Student: Which surface does this nanobody cover? Its target is a Magnetospirillum protein with a HicB-like antitoxin domain.

Target: MERSYFAVVEASASGDIGVWFPDFSGCVTAGGSYSEALLNAREALQFHVDGMVEDGEAIPEPTPFENLPADRGHLAVALVSVSLQSRSKRINITMDEALLALIEARTNNVSGFLAEAARDRLASLR

Starting nanobody: QVQLVESGGGLVQAGGSLRLSCAASGSISNYYSMGWYRQAPGKQRELVAAISKGGFTKYADSVKGRFTLSRDNAKNTVYLQMNSLKPEDTAVYYCNVKSRRSYWGQGTQVTVSS

Predicted starting complex, target first:
Amino acid sequence: MERSYFAVVEASASGDIGVWFPDFSGCVTAGGSYSEALLNAREALQFHVDGMVEDGEAIPEPTPFENLPADRGHLAVALVSVSLQSRSKRINITMDEALLALIEARTNNVSGFLAEAARDRLASLR
Amino acid sequence: QVQLVESGGGLVQAGGSLRLSCAASGSISNYYSMGWYRQAPGKQRELVAAISKGGFTKYADSVKGRFTLSRDNAKNTVYLQMNSLKPEDTAVYYCNVKSRRSYWGQGTQVTVSS
Repeated sequence: MERSYFAVVEASASGDIGVWFPDFSGCVTAGGSYSEALLNAREALQFHVDGMVEDGEAIPEPTPFENLPADRGHLAVALVSVSLQSRSKRINITMDEALLALIEARTNNVSGFLAEAARDRLASLR
Repeated sequence: QVQLVESGGGLVQAGGSLRLSCAASGSISNYYSMGWYRQAPGKQRELVAAISKGGFTKYADSVKGRFTLSRDNAKNTVYLQMNSLKPEDTAVYYCNVKSRRSYWGQGTQVTVSS
């Protein structure tokens, strides 16, 4: 699954091209050229998001272009894509035995059933 | 796995200065981002300043012009020079380095009295 986020390209104090992401504080990189800076930005964003997923942090929704911070010093705004890698983590839970039996009657994949139920519940908590 | 140890926090009067240090147990030259975050009671942890592997520095708007982030790769240390401190800068300050994973220090308290 892929998502795209805007990156802000700025002149660095060292004379390089700096890149930061409004949606990911602390996700910063630089390069000696626009092309190098944007290639490095793609790598940095992927590392940042992979780390957030591994740590169980929520991935922010992309900020639309019209809501980006205004700044007259920006050299460019670029759209950068990232792959969202889903990774299963083993957990132990306690569950009512009768409820578990009902789930097992409907599926051979209890973990998959519970994950889908959790996603549905999270979506309903607006 | 890297360990991060912050130092330099404390109590200071408004308008004063502090210099935070973060010593890493391993090389910091391999991380794409290094910097400082802070968290005041009841608030979310927020970025204060980050420096990229290539030296590009991004500051929170609230500290721009007052704080300076730097690093010494030979000493595996990241510094935050905090000048013109205000009571609203009061928080626990956390050192952070990022690669495929984020590594966090234990935090150091900064308290700015009026």

Tutor: It covers several strands, a loop and a neighbouring helix. All structures and binding changes here are computed, not measured. Numbering is sequential along each chain, not by antibody convention. Each mutant builds on the best design so far, the parent, and replaces it only if better.

Student: What is the expected affinity change for G54R?

Tutor: An increase, so it becomes the parent. Gly54 in CDR2 only grazes the target, whereas arginine forms salt bridges with target Asp16 and Glu36 and packs against Ala30 and Gly31. Reaching those acids probably explains the gain.

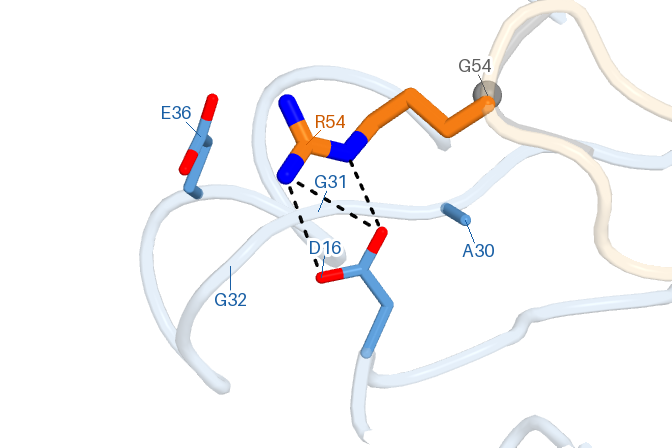
G54R, with the old residue gray, the new one orange, and target residues including Asp16, Ala30 and Glu36 blue. Here and below, any dashes link polar atoms that lie close in one sampled model; some don't hold up in repeat predictions, and the text doesn't count them.

Student: Does S33T/F56L/K58H lose predicted affinity?

Tutor: Yes, a great deal. In the parent, CDR1's Ser33 hydrogen-bonds to the target's Gly26 backbone, while CDR2's Phe56 and Lys58 share target Trp20. Phe56 also covers target Glu10, Ser12, Gly18 and Val28. The mutant cannot be placed reliably, so its contacts are unknown.

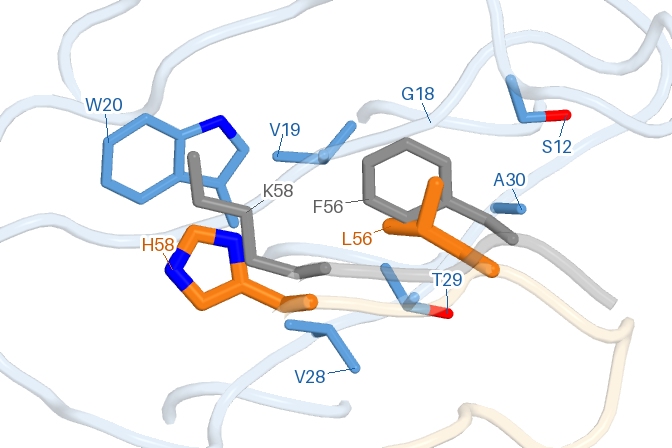
F56L and K58H near target Gly18, Trp20 and Val28.

Student: Is S33I/F56K/R100W a worse binder than the parent?

Tutor: Yes, far worse in the prediction, with no dependable pose. Lysine at binder position 56 puts a charge where a ring packed, a plausible cost. But Ser33 also changes, as does CDR3's Arg100, which rests on target Phe47.

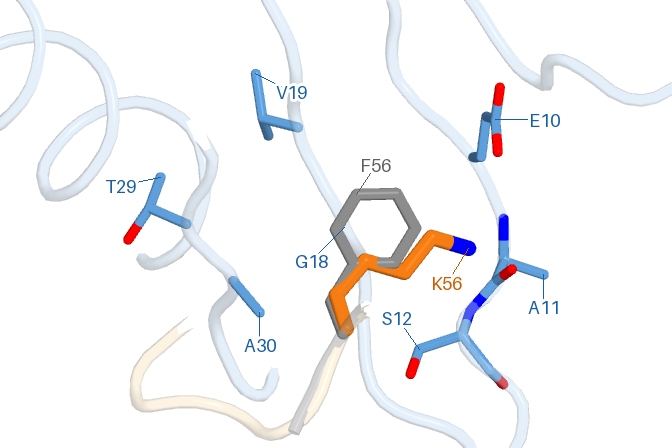
F56K laid onto the parent's pose, near target Glu10, Ser12 and Gly18.

Student: What's the modelled binding outcome of N30G/F56T/K98T?

Tutor: A large reduction, again without a reliable pose. CDR1's Asn30 only brushes target Phe47, while CDR3's Lys98 packs against Gly26 and His48. All three unplaced mutants lack Phe56, suggesting its ring matters, though none isolates it.

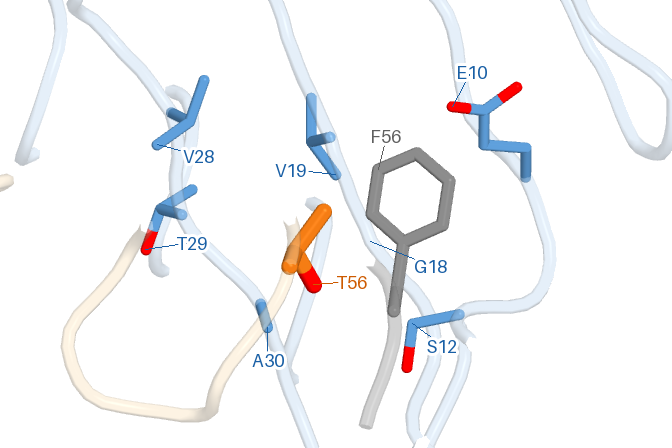
F56T near target Glu10, Gly18 and Val28.

Student: How is affinity expected to change with Y32Q/R54N/R101N?

Tutor: It falls. CDR1's Tyr32 lies against target Cys27, Ala44, Phe47 and His48; glutamine makes no lasting contact. Binder Asn54 keeps target Ala30 but loses both salt bridges, and CDR3's Asn101 trades a salt bridge with Glu54 for a hydrogen bond to Asp55. Any of these losses could contribute.

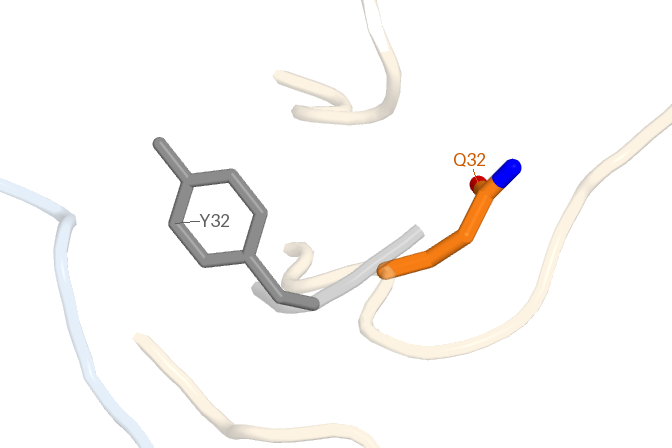
Y32Q, with the parent laid onto the new pose and no target residue close enough to draw.

Student: Is S33P/R54V/K58L predicted to lose affinity?

Tutor: Yes. Binder Pro33 and Leu58 gain packing on target Val28, but position 33's hydrogen bond and position 54's salt bridges disappear. The pose shifts, and binder Tyr32 loses its hydrogen bond to His48. The added packing apparently cannot compensate.

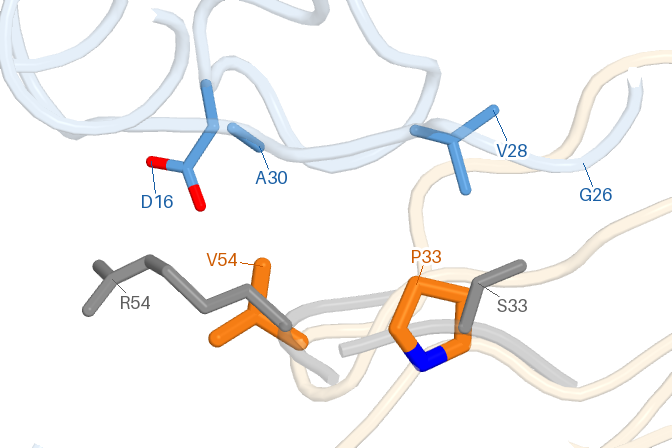
R54V and S33P near target Asp16, Gly26 and Val28, with the parent superimposed.

Student: Does R54Q/K98R/S99F bind worse than the parent?

Tutor: No, it's predicted to bind better, and all three substitutions carry forward. Binder Gln54 exchanges the salt bridges for hydrogen bonds to target Thr29 and the Ala30 backbone. In CDR3, Arg98 retains target His48 and Phe99 skims Phe47. The pose shifts, and binder Arg100 gains a salt bridge with Glu54. No single substitution can be credited.

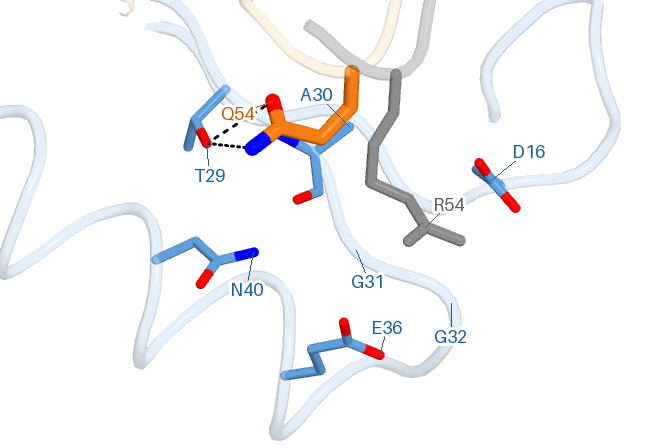
R54Q near target Asp16, Thr29, Ala30 and Glu36.

Student: What's the predicted outcome of Y32R/S33T/S52A?

Tutor: An improvement, giving a new parent. Binder Arg32 keeps target Phe47 and adds a salt bridge with Glu43, plausibly helping. Binder Thr33 loses serine's hydrogen bond, CDR2's Ala52 still fits against target Val28 and Thr29, and binder Phe99 settles onto Phe47.

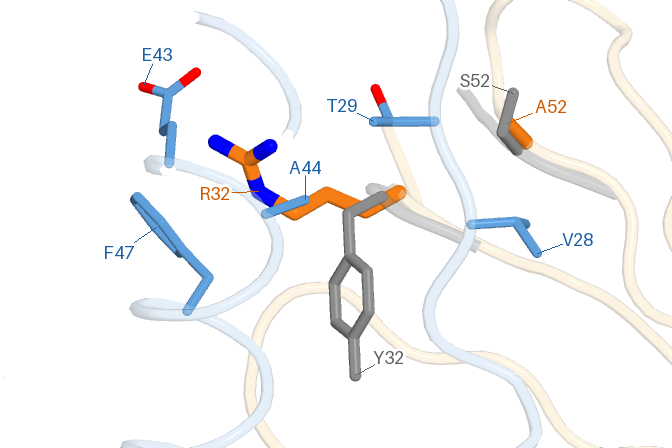
Y32R and S52A near target Val28, Glu43 and Phe47, with the parent superimposed.

Student: What affinity change is expected for R32T?

Tutor: A decrease. Threonine still meets target Phe47 but loses both packing and charge pairing with Glu43. This single substitution suggests that arginine's reach and charge matter.

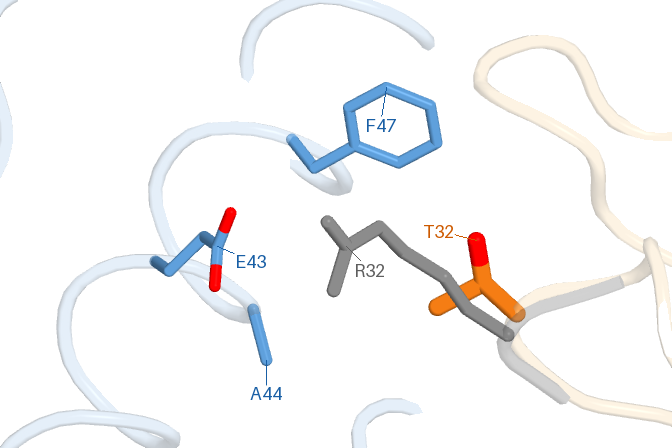
R32T near target Glu43, Ala44 and Phe47.

Student: Does R32V/I51V/Y103S lose affinity?

Tutor: Yes, computed affinity drops. Binder Val32 gives up target Glu43 and scarcely reaches Phe47, the likeliest cause, though Gln54 also loses its bond to the target backbone. CDR2's position 51 stays marginal, and CDR3's 103 has no stable contact either way.

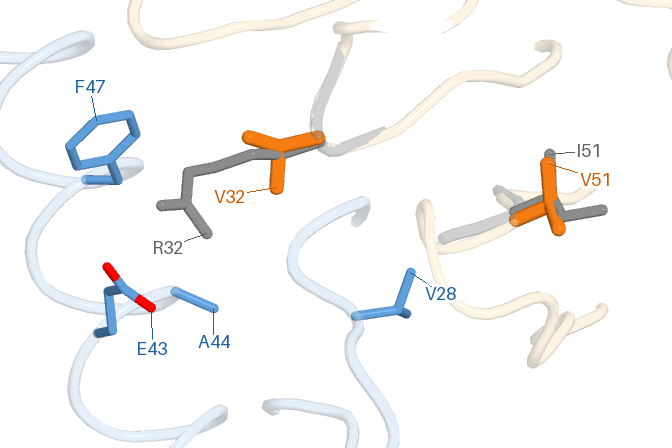
R32V and I51V near target Val28, Glu43 and Phe47.

Student: Is R101Y/S102R/Y103N worse at binding than the parent?

Tutor: Yes, much worse as modelled. In CDR3, Arg102 takes over Arg101's salt bridge with target Asp55, while Tyr101 hardly engages. The pose moves, costing framework Tyr37 its bond to the target's Ser25 backbone and binder Arg100 its packing on Phe47 and Asp50. Keeping a bridge to Asp55 seems insufficient.

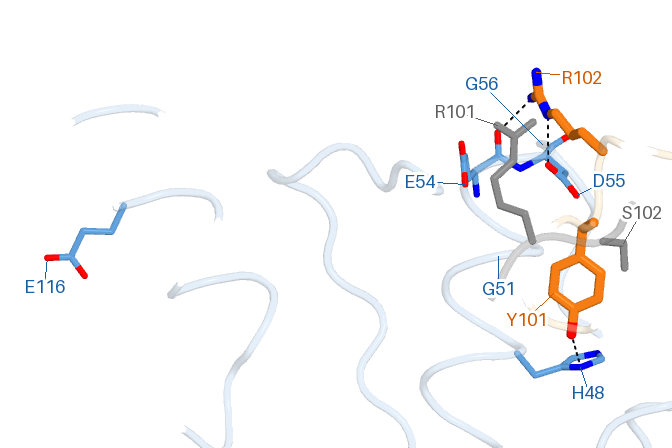
R101Y and S102R near target His48, Glu54 and Asp55.

Student: What does S27H do to predicted binding?

Tutor: Nothing meaningful, so the parent stays. Neither side chain at this CDR1 position holds a target contact.

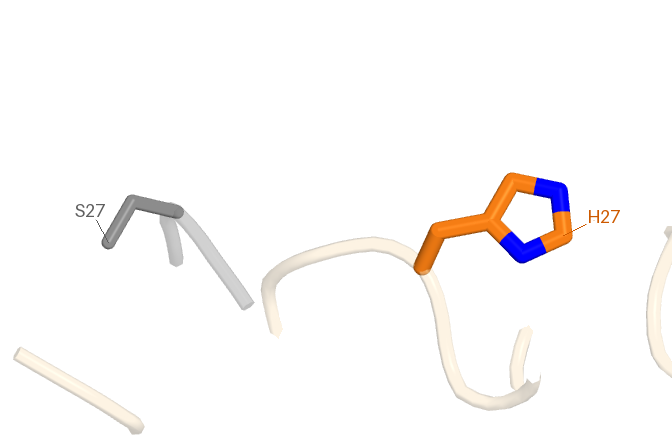
S27H, with the parent superimposed and no target residue close enough to draw.

Student: What is the expected affinity change for N30K/T33A/R98W?

Tutor: A decrease. Binder positions 30 and 33 remain peripheral. Trp98 packs against target His48 and Gly51 but lacks arginine's hydrogen bond to the His48 backbone. Binder Phe99 and Arg100 lose their packing on Phe47, so the bulky ring may unsettle CDR3, despite new hydrogen bonds elsewhere.

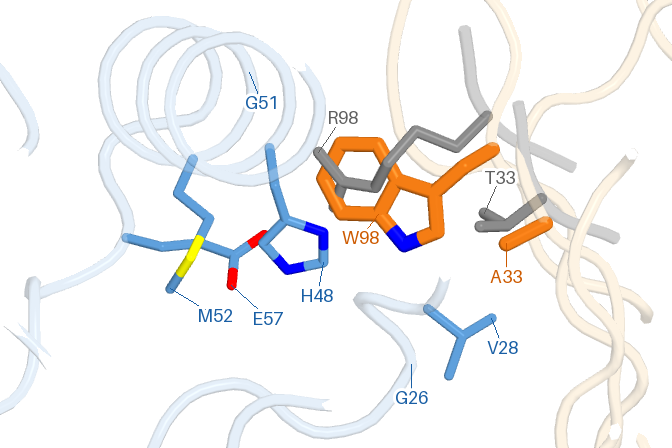
R98W and T33A near target Gly26, His48 and Gly51.

Student: Does I28L/Q54A/R98E give up affinity?

Tutor: Yes, a large loss is predicted. CDR1's position 28 stays out of contact, and Ala54 cannot make glutamine's hydrogen bonds. Binder Glu98 still bonds to target His48 but brings negative charge toward an acidic helix, which may be unfavorable. The pose shifts, and binder Phe99 and Arg100 again lose packing.

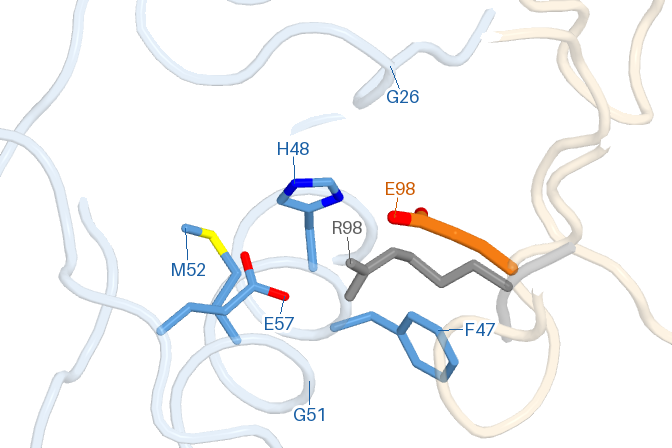
R98E near target Phe47, His48 and Glu57.

Student: Is K58H a weaker binder than the parent?

Tutor: No, they're comparable in the prediction, and lysine stays. Both side chains lie against target Trp20, so packing there seems not to require lysine.

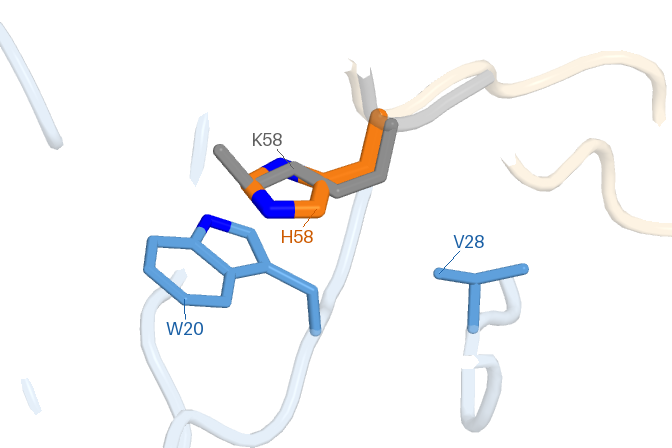
K58H beside target Trp20 and Val28.

Student: What's the computed binding outcome of R32I?

Tutor: A reduction. Like threonine, isoleucine keeps target Phe47 and loses Glu43. Hydrophobic contact alone apparently cannot replace the salt bridge.

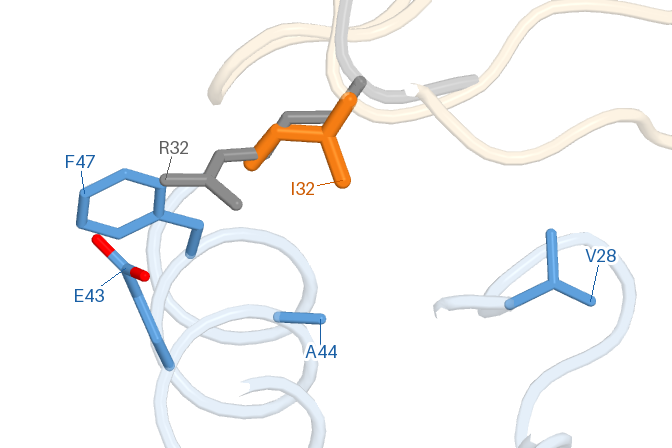
R32I near target Glu43, Ala44 and Phe47.

Student: Which way is affinity expected to move with Q54G/F56Y/F99S?

Tutor: Down. Binder Gly54 loses steady contact, and Ser99 only grazes target Phe47. Binder Tyr56 gains a hydrogen bond to target Glu10 but no longer packs against Trp20. With three contacts altered together, the blame cannot be assigned.

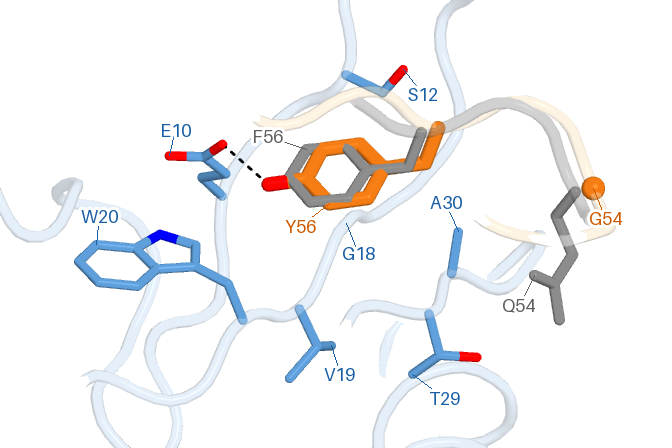
F56Y and Q54G near target Glu10, Trp20, Thr29 and Ala30.

Student: Does I28V/S102R/Y103F lose affinity?

Tutor: No, predicted affinity is preserved, and the parent stays. Binder position 102 swaps its backbone hydrogen bond to target Asp55 for a salt bridge with Glu57, apparently an even trade. The other two positions make no lasting contact.

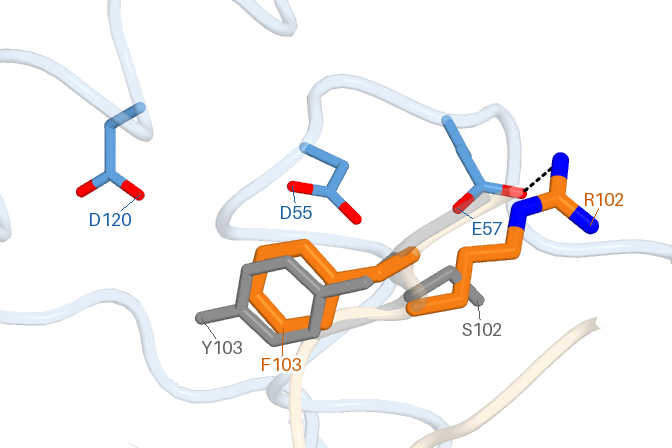
S102R and Y103F with target Asp55, Glu57 and Asp120.

Student: Is R32Y/A52S/R98W worse at binding than the parent?

Tutor: Yes, predicted binding is far worse. Both new rings pack against the target helix, and binder Ser52 keeps alanine's contacts. However, the salt bridges from binder positions 32 and 100 to target Glu43 and Glu54 vanish, as does Phe99's packing on Phe47. Aromatic bulk seems a poor exchange for these.

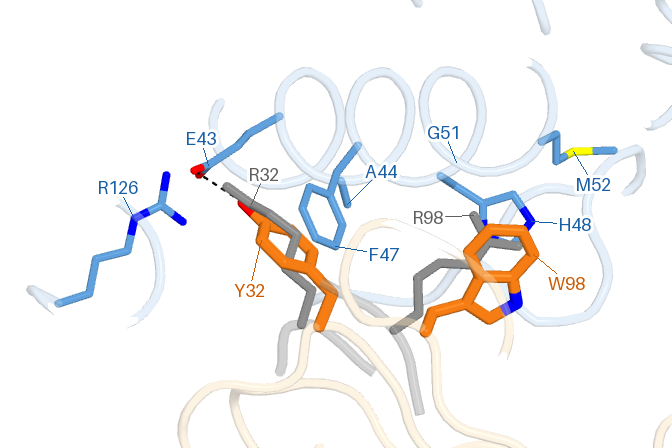
R98W and R32Y near target Glu43, Phe47, His48 and Met52.

Student: Which design is best overall?

Tutor: The one carrying Y32R/S33T/S52A/G54Q/K98R/S99F. It is predicted to bind far better than the start, with a confidently modelled interface.

Final nanobody: QVQLVESGGGLVQAGGSLRLSCAASGSISNYRTMGWYRQAPGKQRELVAAIAKQGFTKYADSVKGRFTLSRDNAKNTVYLQMNSLKPEDTAVYYCNVRFRRSYWGQGTQVTVSS

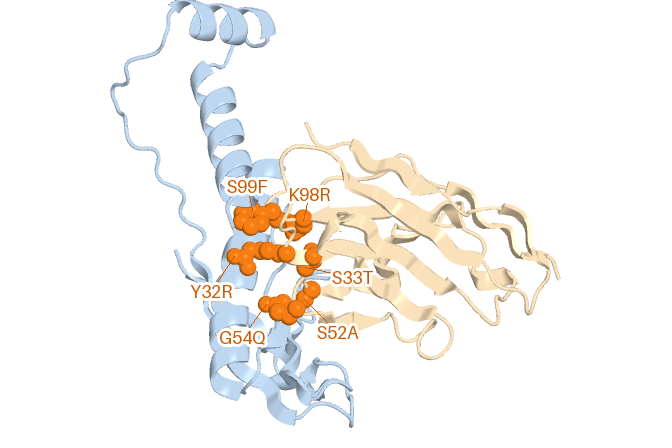
The final complex, target pale blue and binder pale orange, with side chains that differ from the start as orange spheres.

Student: What does this target want from a binder?

Tutor: Along its acidic helix, the predictions favor long, positive side chains. The clearest case is binder Arg32, which pairs with target Glu43 while lying against Phe47. Binder Arg100 and Arg101 meet target Asp50, Glu54 and Asp55, while Arg98 and Phe99 hold His48 and Phe47, though these were changed only in combinations.

On the strands, they favor binder Phe56 against target Trp20 and Val28, and a long polar residue, glutamine or arginine, at 54. Small Ala52 fits alongside, and position 58 accepts lysine or histidine.

They argue against shorter, uncharged residues at 32. Less certainly, since those substitutions came in groups, avoid nonaromatic residues at 56, tryptophan or glutamate at 98, and replacing Arg101.